Student: The target is trafficking protein particle complex subunit BET3, from Fungi incertae sedis.

Target sequence: MVLQLVKDYEDYDLVNKQLETMGYNTGMRLIDDFLARTQLKSASCKEFRTVMEIVAKVGFKMYLNIVPTETFTDDKHCTLTLVENPLAENVELPQQAIREGLWYSSWYCGVLKGALEMVQLEVNVSFLSDVLRGDETTELQVELVRILDEQVPVNDD

Starting minibinder: SNMSKESKKEMEEVIDEIEEFIENSPAEPSEKFVMKEVKKALKTFIAFIAPLPSKELRKELFKDIKEFFKALKKEAKKRRKRRKKRKKK

Predicted complex (target, then binder):
């Protein structure tokens, strides 16, 4: 099953990275669709705190019909707490794979990274907990690494 | 969630297309079995995409799932070559 494919990668880091890569591409497409629907310009969403509030209250609601709680520990760290994990609805993972380091929800990390990069925010995203691993909640930490700058604005309406 | 008949049909067609890709692949039988199990695990992502309102967005995201599957197949093939290199018969 999934465990057999993971053995072919020699560890779970490659599977987790592939899940994150798929999420990254998805995130870029979702944020592009989001900006087109709301007519927000990417240049107007540069503050990390403001972007994370929009992601939590509007983005997650629009695409996943959930509203995570955002908690800021400082200017560069935001924790998103999900009471439920929509990916878990139809997925049950082998306990051996979980113990050996499989993070099936790594897709979320990719989605956030891709989406936020499209609005000029380079971030690291990691899990603090996940219901798919037996925890009570699903918690993601988003760390702002840097704000990406555009050198030459393109004025094409 | 409540999917339209059209979106549900699109989801089923993508699943069938992936299954045909696996069956027609020149991969080893054991690799085909693993790919079928990975396809089952991907059903959650397919179900996430199907109710999205934009057809163009759905098409792009389904393509991403197919590319993910191709990437896993490619890596499994690389690992099989390494195993053969270390275990000569």
């Amino acid at each position: 099953m999934v465990l057999q494919l993971v053995k072919d990668y020699e560890d779970y880091d490659l599977v987790n990275k592939q899940l994150e890569t798929m999420g990254y591409n998805t995130g870029m497409r979702l944020i592009d669709d989001f900006l087109a629907r709301t007519q927000l310009k990417s240049a107007s969403c540069k503050e990390f705190r403001t972007v994370m509030e929009i992601v939590a209250k509007v983005g997650f609601k629009m695409y996943l019909n959930i509203v995570p709680t955002e908690t800021f520990t400082d200017d560069k760290h935001c924790t998103l707490t999900l009471v439920e994990n929509p990916l878990a609805e139809n997925v049950e993972l082998p306990q051996q794979a979980i113990r050996e380091g499989l993070w099936y929800s790594s897709w979320y990390c990719g989605v956030l990274k891709g989406a936020l990069e499209m609005v000029q925010l380079e971030v690291n995203v990691s899990f603090l907990s996940d219901v798919l691993r037996g925890d009570e909640t699903t918690e993601l930490q988003v760390e702002l690494v840097r704000i990406l700058d555009e050198q030459v604005p393109v004025n094409d309406d | 969630s409540n999917m339209s008949k059209e979106s549900k049909k699109e989801m089923e067609e993508v699943i069938d297309e992936i299954e045909e890709f696996i069956e027609n692949s020149p991969a080893e039988p054991s690799e085909k079995f693993v790919m079928k199990e990975v396809k089952k695990a991907l059903k959650t992502f397919i179900a996430f995409i199907a109710p999205l309102p934009s057809k163009e967005l759905r098409k792009e995201l389904f393509k991403d799932i197919k590319e993910f599957f191709k990437a896993l197949k490619k890596e499994a093939k690389k690992r099989r070559k390494r195993r053969k290199k270390r275990k000569k018969k």

Tutor: Every structure and outcome here is predicted rather than measured.

Student: What happens with the binder edits Leu72 to Tyr and Arg83 to Tyr?

Tutor: The modelled interaction gets weaker. In the binder's third helix, Leu72 lay against target Gln18, while Arg83 had no lasting partner. The mutant cannot be placed reliably, so contacts cannot explain the loss.

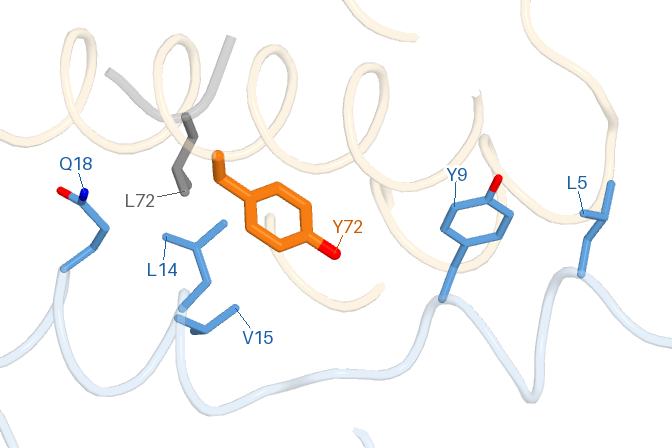
Leu72 to Tyr near target Leu14, Val15 and Gln18, with the old side chain gray, the new orange and target residues blue. Throughout, dashed lines are the polar contacts of just the one model drawn; the text goes by what most predictions agree on, which may be fewer bonds.

Student: And Ala41 to Ile with Leu72 to Phe?

Tutor: A predicted gain, making this the best design so far. Position 41, in the second helix, trades target Tyr104 for Leu19, and Phe72 moves from target Gln18 to Leu14 and Val15. Larger nonpolar groups probably suit these greasy patches, though either edit could be responsible.

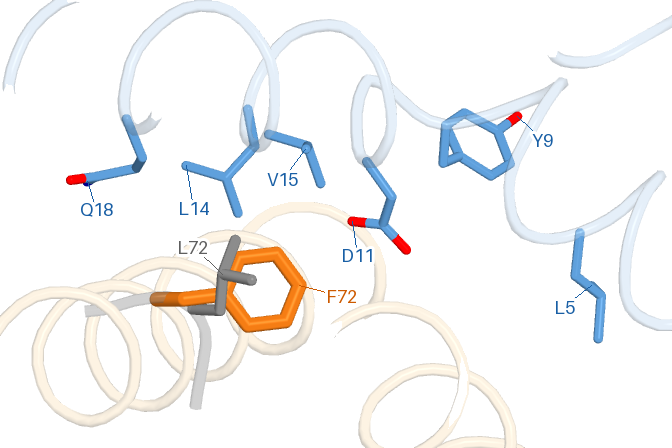
Leu72 to Phe beside target Leu14, Val15 and Gln18.

Student: What about Thr44 to Gly, Phe48 to Leu and Ile65 to Val?

Tutor: That is a predicted loss, so the edits are dropped. Gly44 gives up threonine's packing and its hydrogen bond to target Tyr104. Leu48 swaps target Tyr63 for Leu87, and Val65 only grazes target Met22. Shrinking all three may remove too much packing here.

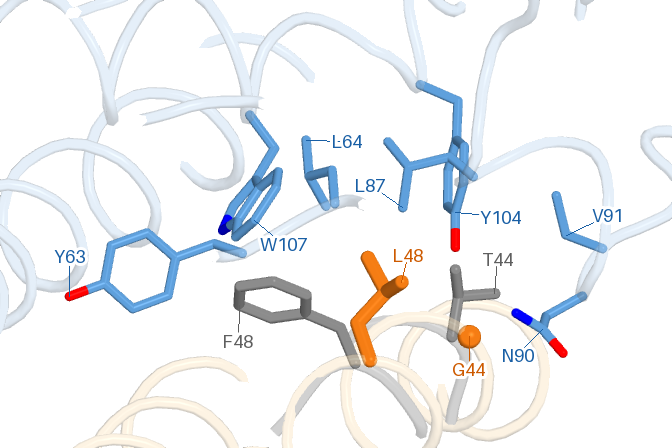
Phe48 to Leu and Thr44 to Gly among target Tyr63, Leu87, Tyr104 and Trp107.

Student: Suppose Thr44 to Gly comes with Glu37 to Val and Lys40 to Ile?

Tutor: The modelled interaction gets stronger, and all three stay. Two charged second-helix residues without steady partners become nonpolar contacts: Val37 meets target Tyr12, Pro94 and Ala97, and Ile40 meets target Val91 and Pro94. That plausibly outweighs Thr44's lost contacts and looser packing at binder positions 65 and 72.

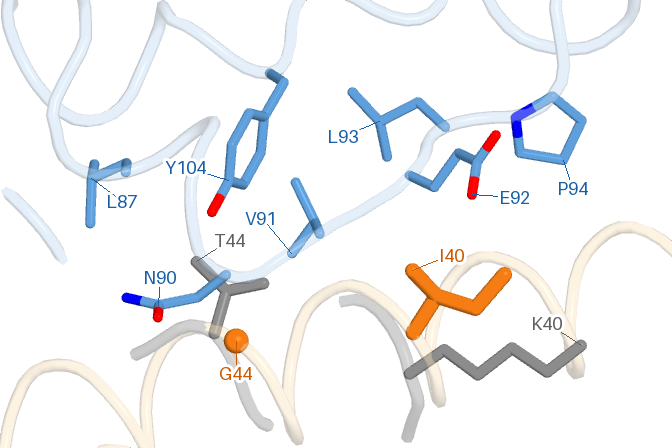
Thr44 to Gly and Lys40 to Ile near target Val91, Pro94 and Tyr104.

Student: How do Ala47 to Met, Leu57 to Ile and Arg79 to Gln fare?

Tutor: The prediction is essentially unchanged, so none is kept. Met47 touches target Asn90, as alanine did. Ile57 retains target Leu30 and exchanges Tyr63 for Arg29 and Asp33. Salt bridges from binder Arg79 and Asp64 vanish, perhaps offset by new contacts at binder Pro53 and Leu61.

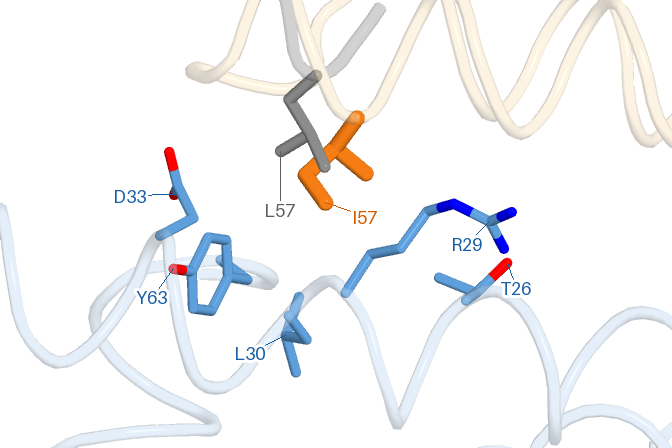
Leu57 to Ile beside target Arg29, Leu30, Asp33 and Tyr63.

Student: Then Phe48 to Ile with Leu57 to Trp?

Tutor: A large predicted loss. Ile48 leaves target Leu87 and Trp107 for Pro86, Asn90 and Tyr108, while Trp57 leaves target Tyr63 for Thr26 and Arg29. The binder shifts, separating its Phe45 from target Leu19. Tryptophan's bulk or isoleucine's branching near the backbone may fit poorly.

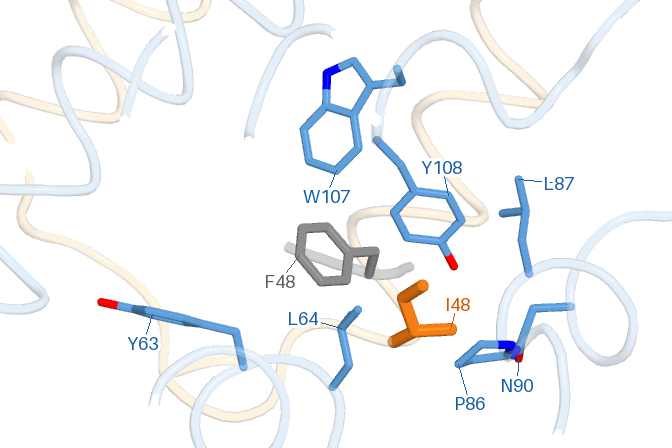
Phe48 to Ile among target Leu64, Pro86, Asn90 and Trp107.

Student: What does Phe48 to Leu do alone?

Tutor: It brings a predicted gain and joins the best design so far. Leu48 keeps target Leu64 and Trp107 but releases Leu87. Binder Leu52 now reaches target Tyr63, and Phe72 regains target Val15. Leucine may let the helices settle better, so its earlier mutant probably suffered from the accompanying edits or different surroundings.

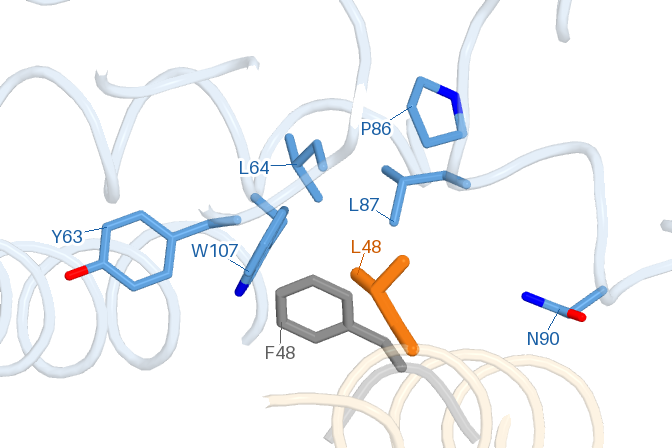
Phe48 to Leu beside target Leu64, Leu87 and Trp107.

Student: How about Asp16 to Lys, Ile65 to Val and Ala76 to Phe?

Tutor: The modelled interaction strengthens, and all three are carried forward. Phe76 reaches target Asp11, where alanine had no steady contact. Position 16, in the first helix, still has no partner, and position 65 still just brushes target Met22. Binder Ser30 gains a hydrogen bond to target Gln4. The ring's added coverage may help, but its effect is not isolated.

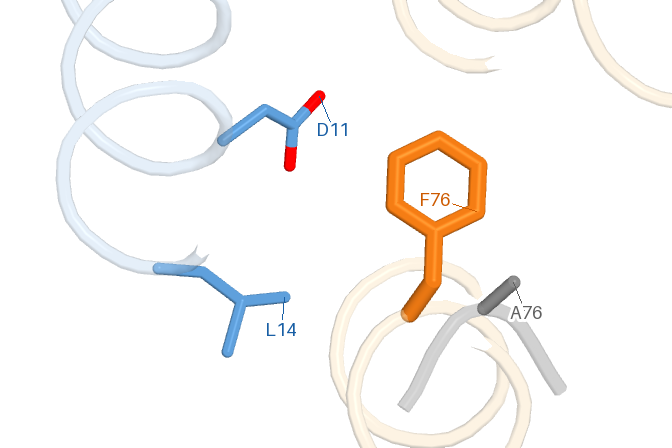
Ala76 to Phe near target Asp11 and Leu14.

Student: And Glu31 to Gln, Leu61 to Phe and Ala71 to Leu?

Tutor: Together they give a predicted loss. Position 31 loses its faint touch on target Asp11, and Phe61 meets only target Thr26, as leucine did. Position 71 loses its backbone hydrogen bond to target Gln18, and binder Leu52 leaves target Tyr63. The extra bulk seems to add no useful packing.

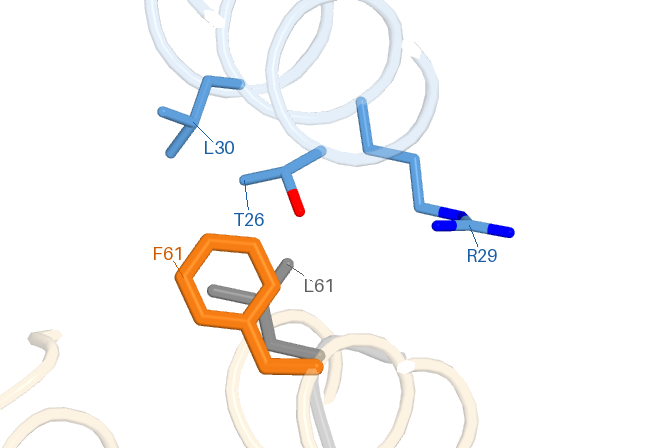
Leu61 to Phe near target Thr26, Arg29 and Leu30.

Student: What follows from Leu48 to Trp with Lys87 to Arg?

Tutor: No real predicted change, so neither is adopted. Trp48 adds target Thr26, Leu30 and Leu87, plus a hydrogen bond to the Tyr63 backbone, but binder Leu52 loses Tyr63. Arg87 still puts positive charge near target Lys7. There is apparently room for a large ring at 48, yet more contacts need not mean a better design.

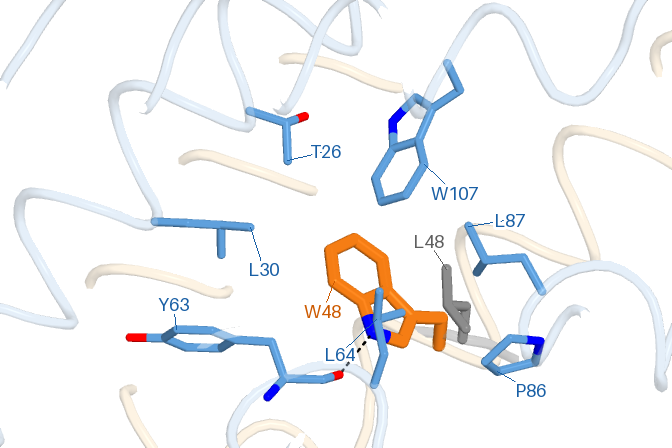
Leu48 to Trp among target Thr26, Leu30, Tyr63 and Trp107.

Student: What about Glu75 to Ile and Phe76 to Pro?

Tutor: The modelled interaction gets much weaker. Glu75 rested on target Leu14 and Phe76 on target Asp11; neither replacement holds a contact, and the binder moves. Proline lacks the backbone hydrogen a helix needs, so it may distort the third helix.

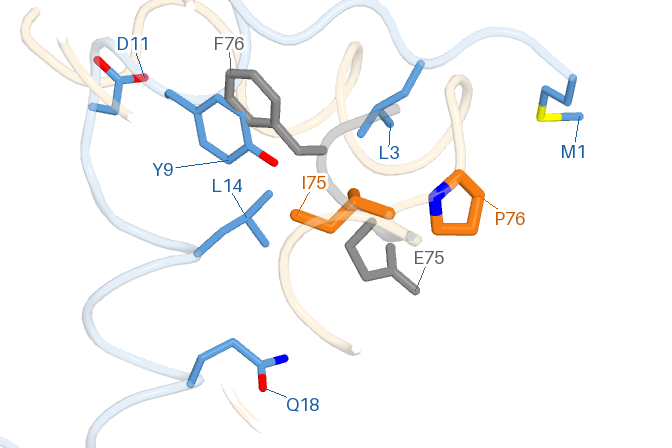
Glu75 to Ile and Phe76 to Pro near target Asp11 and Leu14.

Student: And Phe45 to Tyr with Ala47 to Lys?

Tutor: This mutant shows a predicted loss. Phe45, in the second helix, sat among target Leu19, Met22, Leu87, Tyr104 and Trp107. Tyrosine hydrogen-bonds to target Thr26 but keeps only Met22 and Trp107. Since Lys47 still touches target Asn90, the likelier cause is a hydroxyl pulling the ring from its nonpolar pocket.

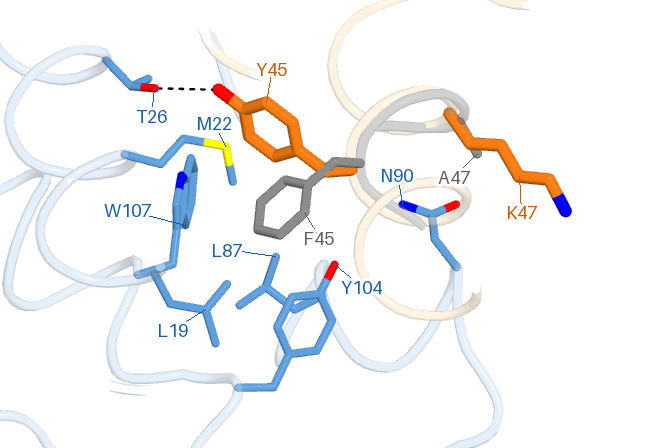
Phe45 to Tyr and Ala47 to Lys near target Met22, Thr26, Asn90 and Trp107.

Student: How do Ile41 to Leu, Asp64 to Pro and Arg83 to Lys compare?

Tutor: The modelled interaction weakens. Leu41 keeps target Leu102 and Tyr104 and adds Leu19. However, Pro64 loses the salt bridge to target Arg29, and Lys83 loses one to target Asp11, along with a hydrogen bond to the Lys7 backbone. Those losses, and another proline within a helix, could explain it.

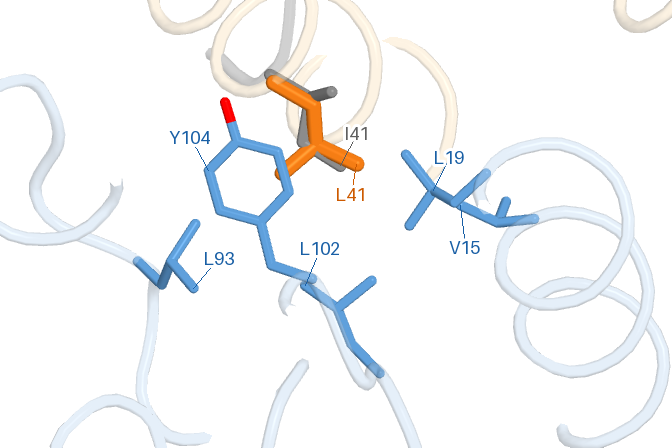
Ile41 to Leu beside target Leu19, Leu102 and Tyr104.

Student: Then Val37 to Leu with Asp64 to Glu?

Tutor: The predicted loss is large. Leu37 keeps valine's partners and adds target Leu102, but binder Val34 loses target Tyr12 and Ser30 loses target Gln4. Glu64, despite its unchanged charge, leaves target Arg29 for Asn25. Either longer side chain may upset the fit.

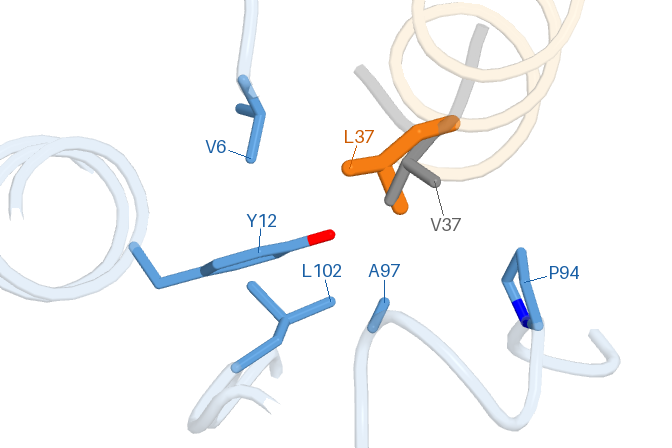
Val37 to Leu among target Tyr12, Pro94, Ala97 and Leu102.

Student: And Val37 to Met by itself?

Tutor: The modelled interaction becomes far weaker. Met37 keeps target Pro94 and Ala97 but loses Tyr12. The binder shifts, again breaking those Ser30 and Val34 contacts. This single edit suggests the site needs a compact side chain, which fits the leucine result too.

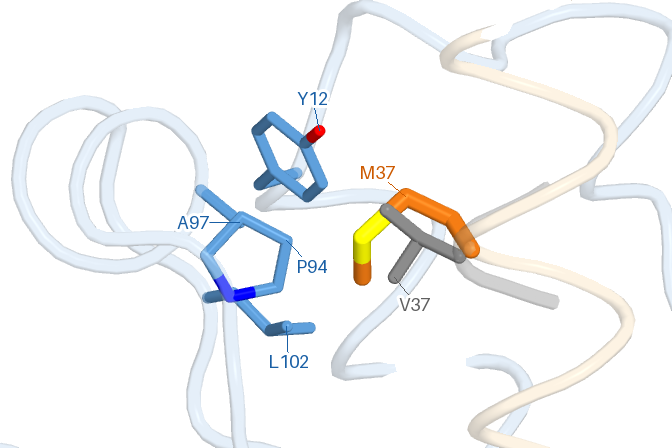
Val37 to Met near target Tyr12, Pro94 and Ala97.

Student: What about Ala27 to Asp, Ile40 to Leu and Phe72 to Ile?

Tutor: The prediction stays about level, so these are left out. Loop position 27 has no partner either way. Leu40 keeps target Pro94 but loses Val91, and Ile72 keeps target Val15 and rests on Gln18 but loses Leu14. Both sites appear to tolerate another nonpolar shape.

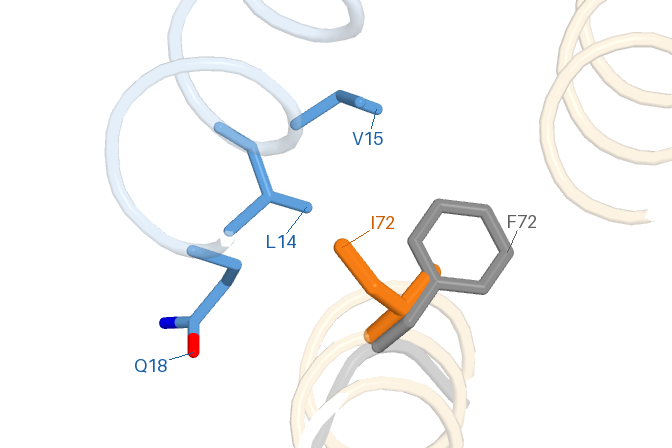
Phe72 to Ile beside target Leu14, Val15 and Gln18.

Student: Which design is best overall?

Tutor: The one completed by Asp16 to Lys, Ile65 to Val and Ala76 to Phe, which also carries Val37, Ile40, Ile41, Gly44, Leu48 and Phe72. It shows a large predicted gain over the start, with a confidently modelled interface.

Final sequence: SNMSKESKKEMEEVIKEIEEFIENSPAEPSEKFVMKVVKIILKGFIALIAPLPSKELRKELFKDVKEFFKAFKKEFKKRRKRRKKRKKK

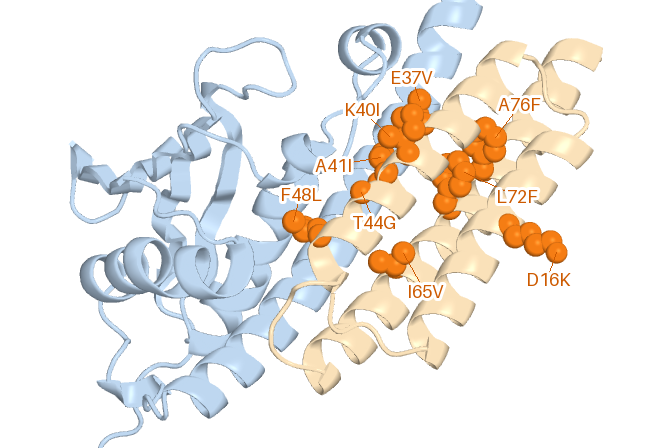
The whole final complex, target pale blue and binder pale orange, with side chains that differ from the start as orange spheres.

Student: So what does this target want from a binder?

Tutor: The predictions favor two helices with well-fitted nonpolar side chains. On the second helix, that means compact Val37 against target Tyr12, Pro94 and Ala97, Phe45 in the pocket around target Met22 and Trp107, leucine rather than phenylalanine at 48, and aliphatic residues at 40 and 41. On the third, Leu57, Phe68 and a nonpolar residue at 72 cover target Leu30, Leu19 and Val15 respectively, while Asp64 and Arg83 pair with target Arg29 and Asp11.

They disfavor longer side chains at 37. With less certainty, because the edits came in groups, they also argue against a hydroxyl on the ring at 45, replacing Asp64, and proline in the third helix.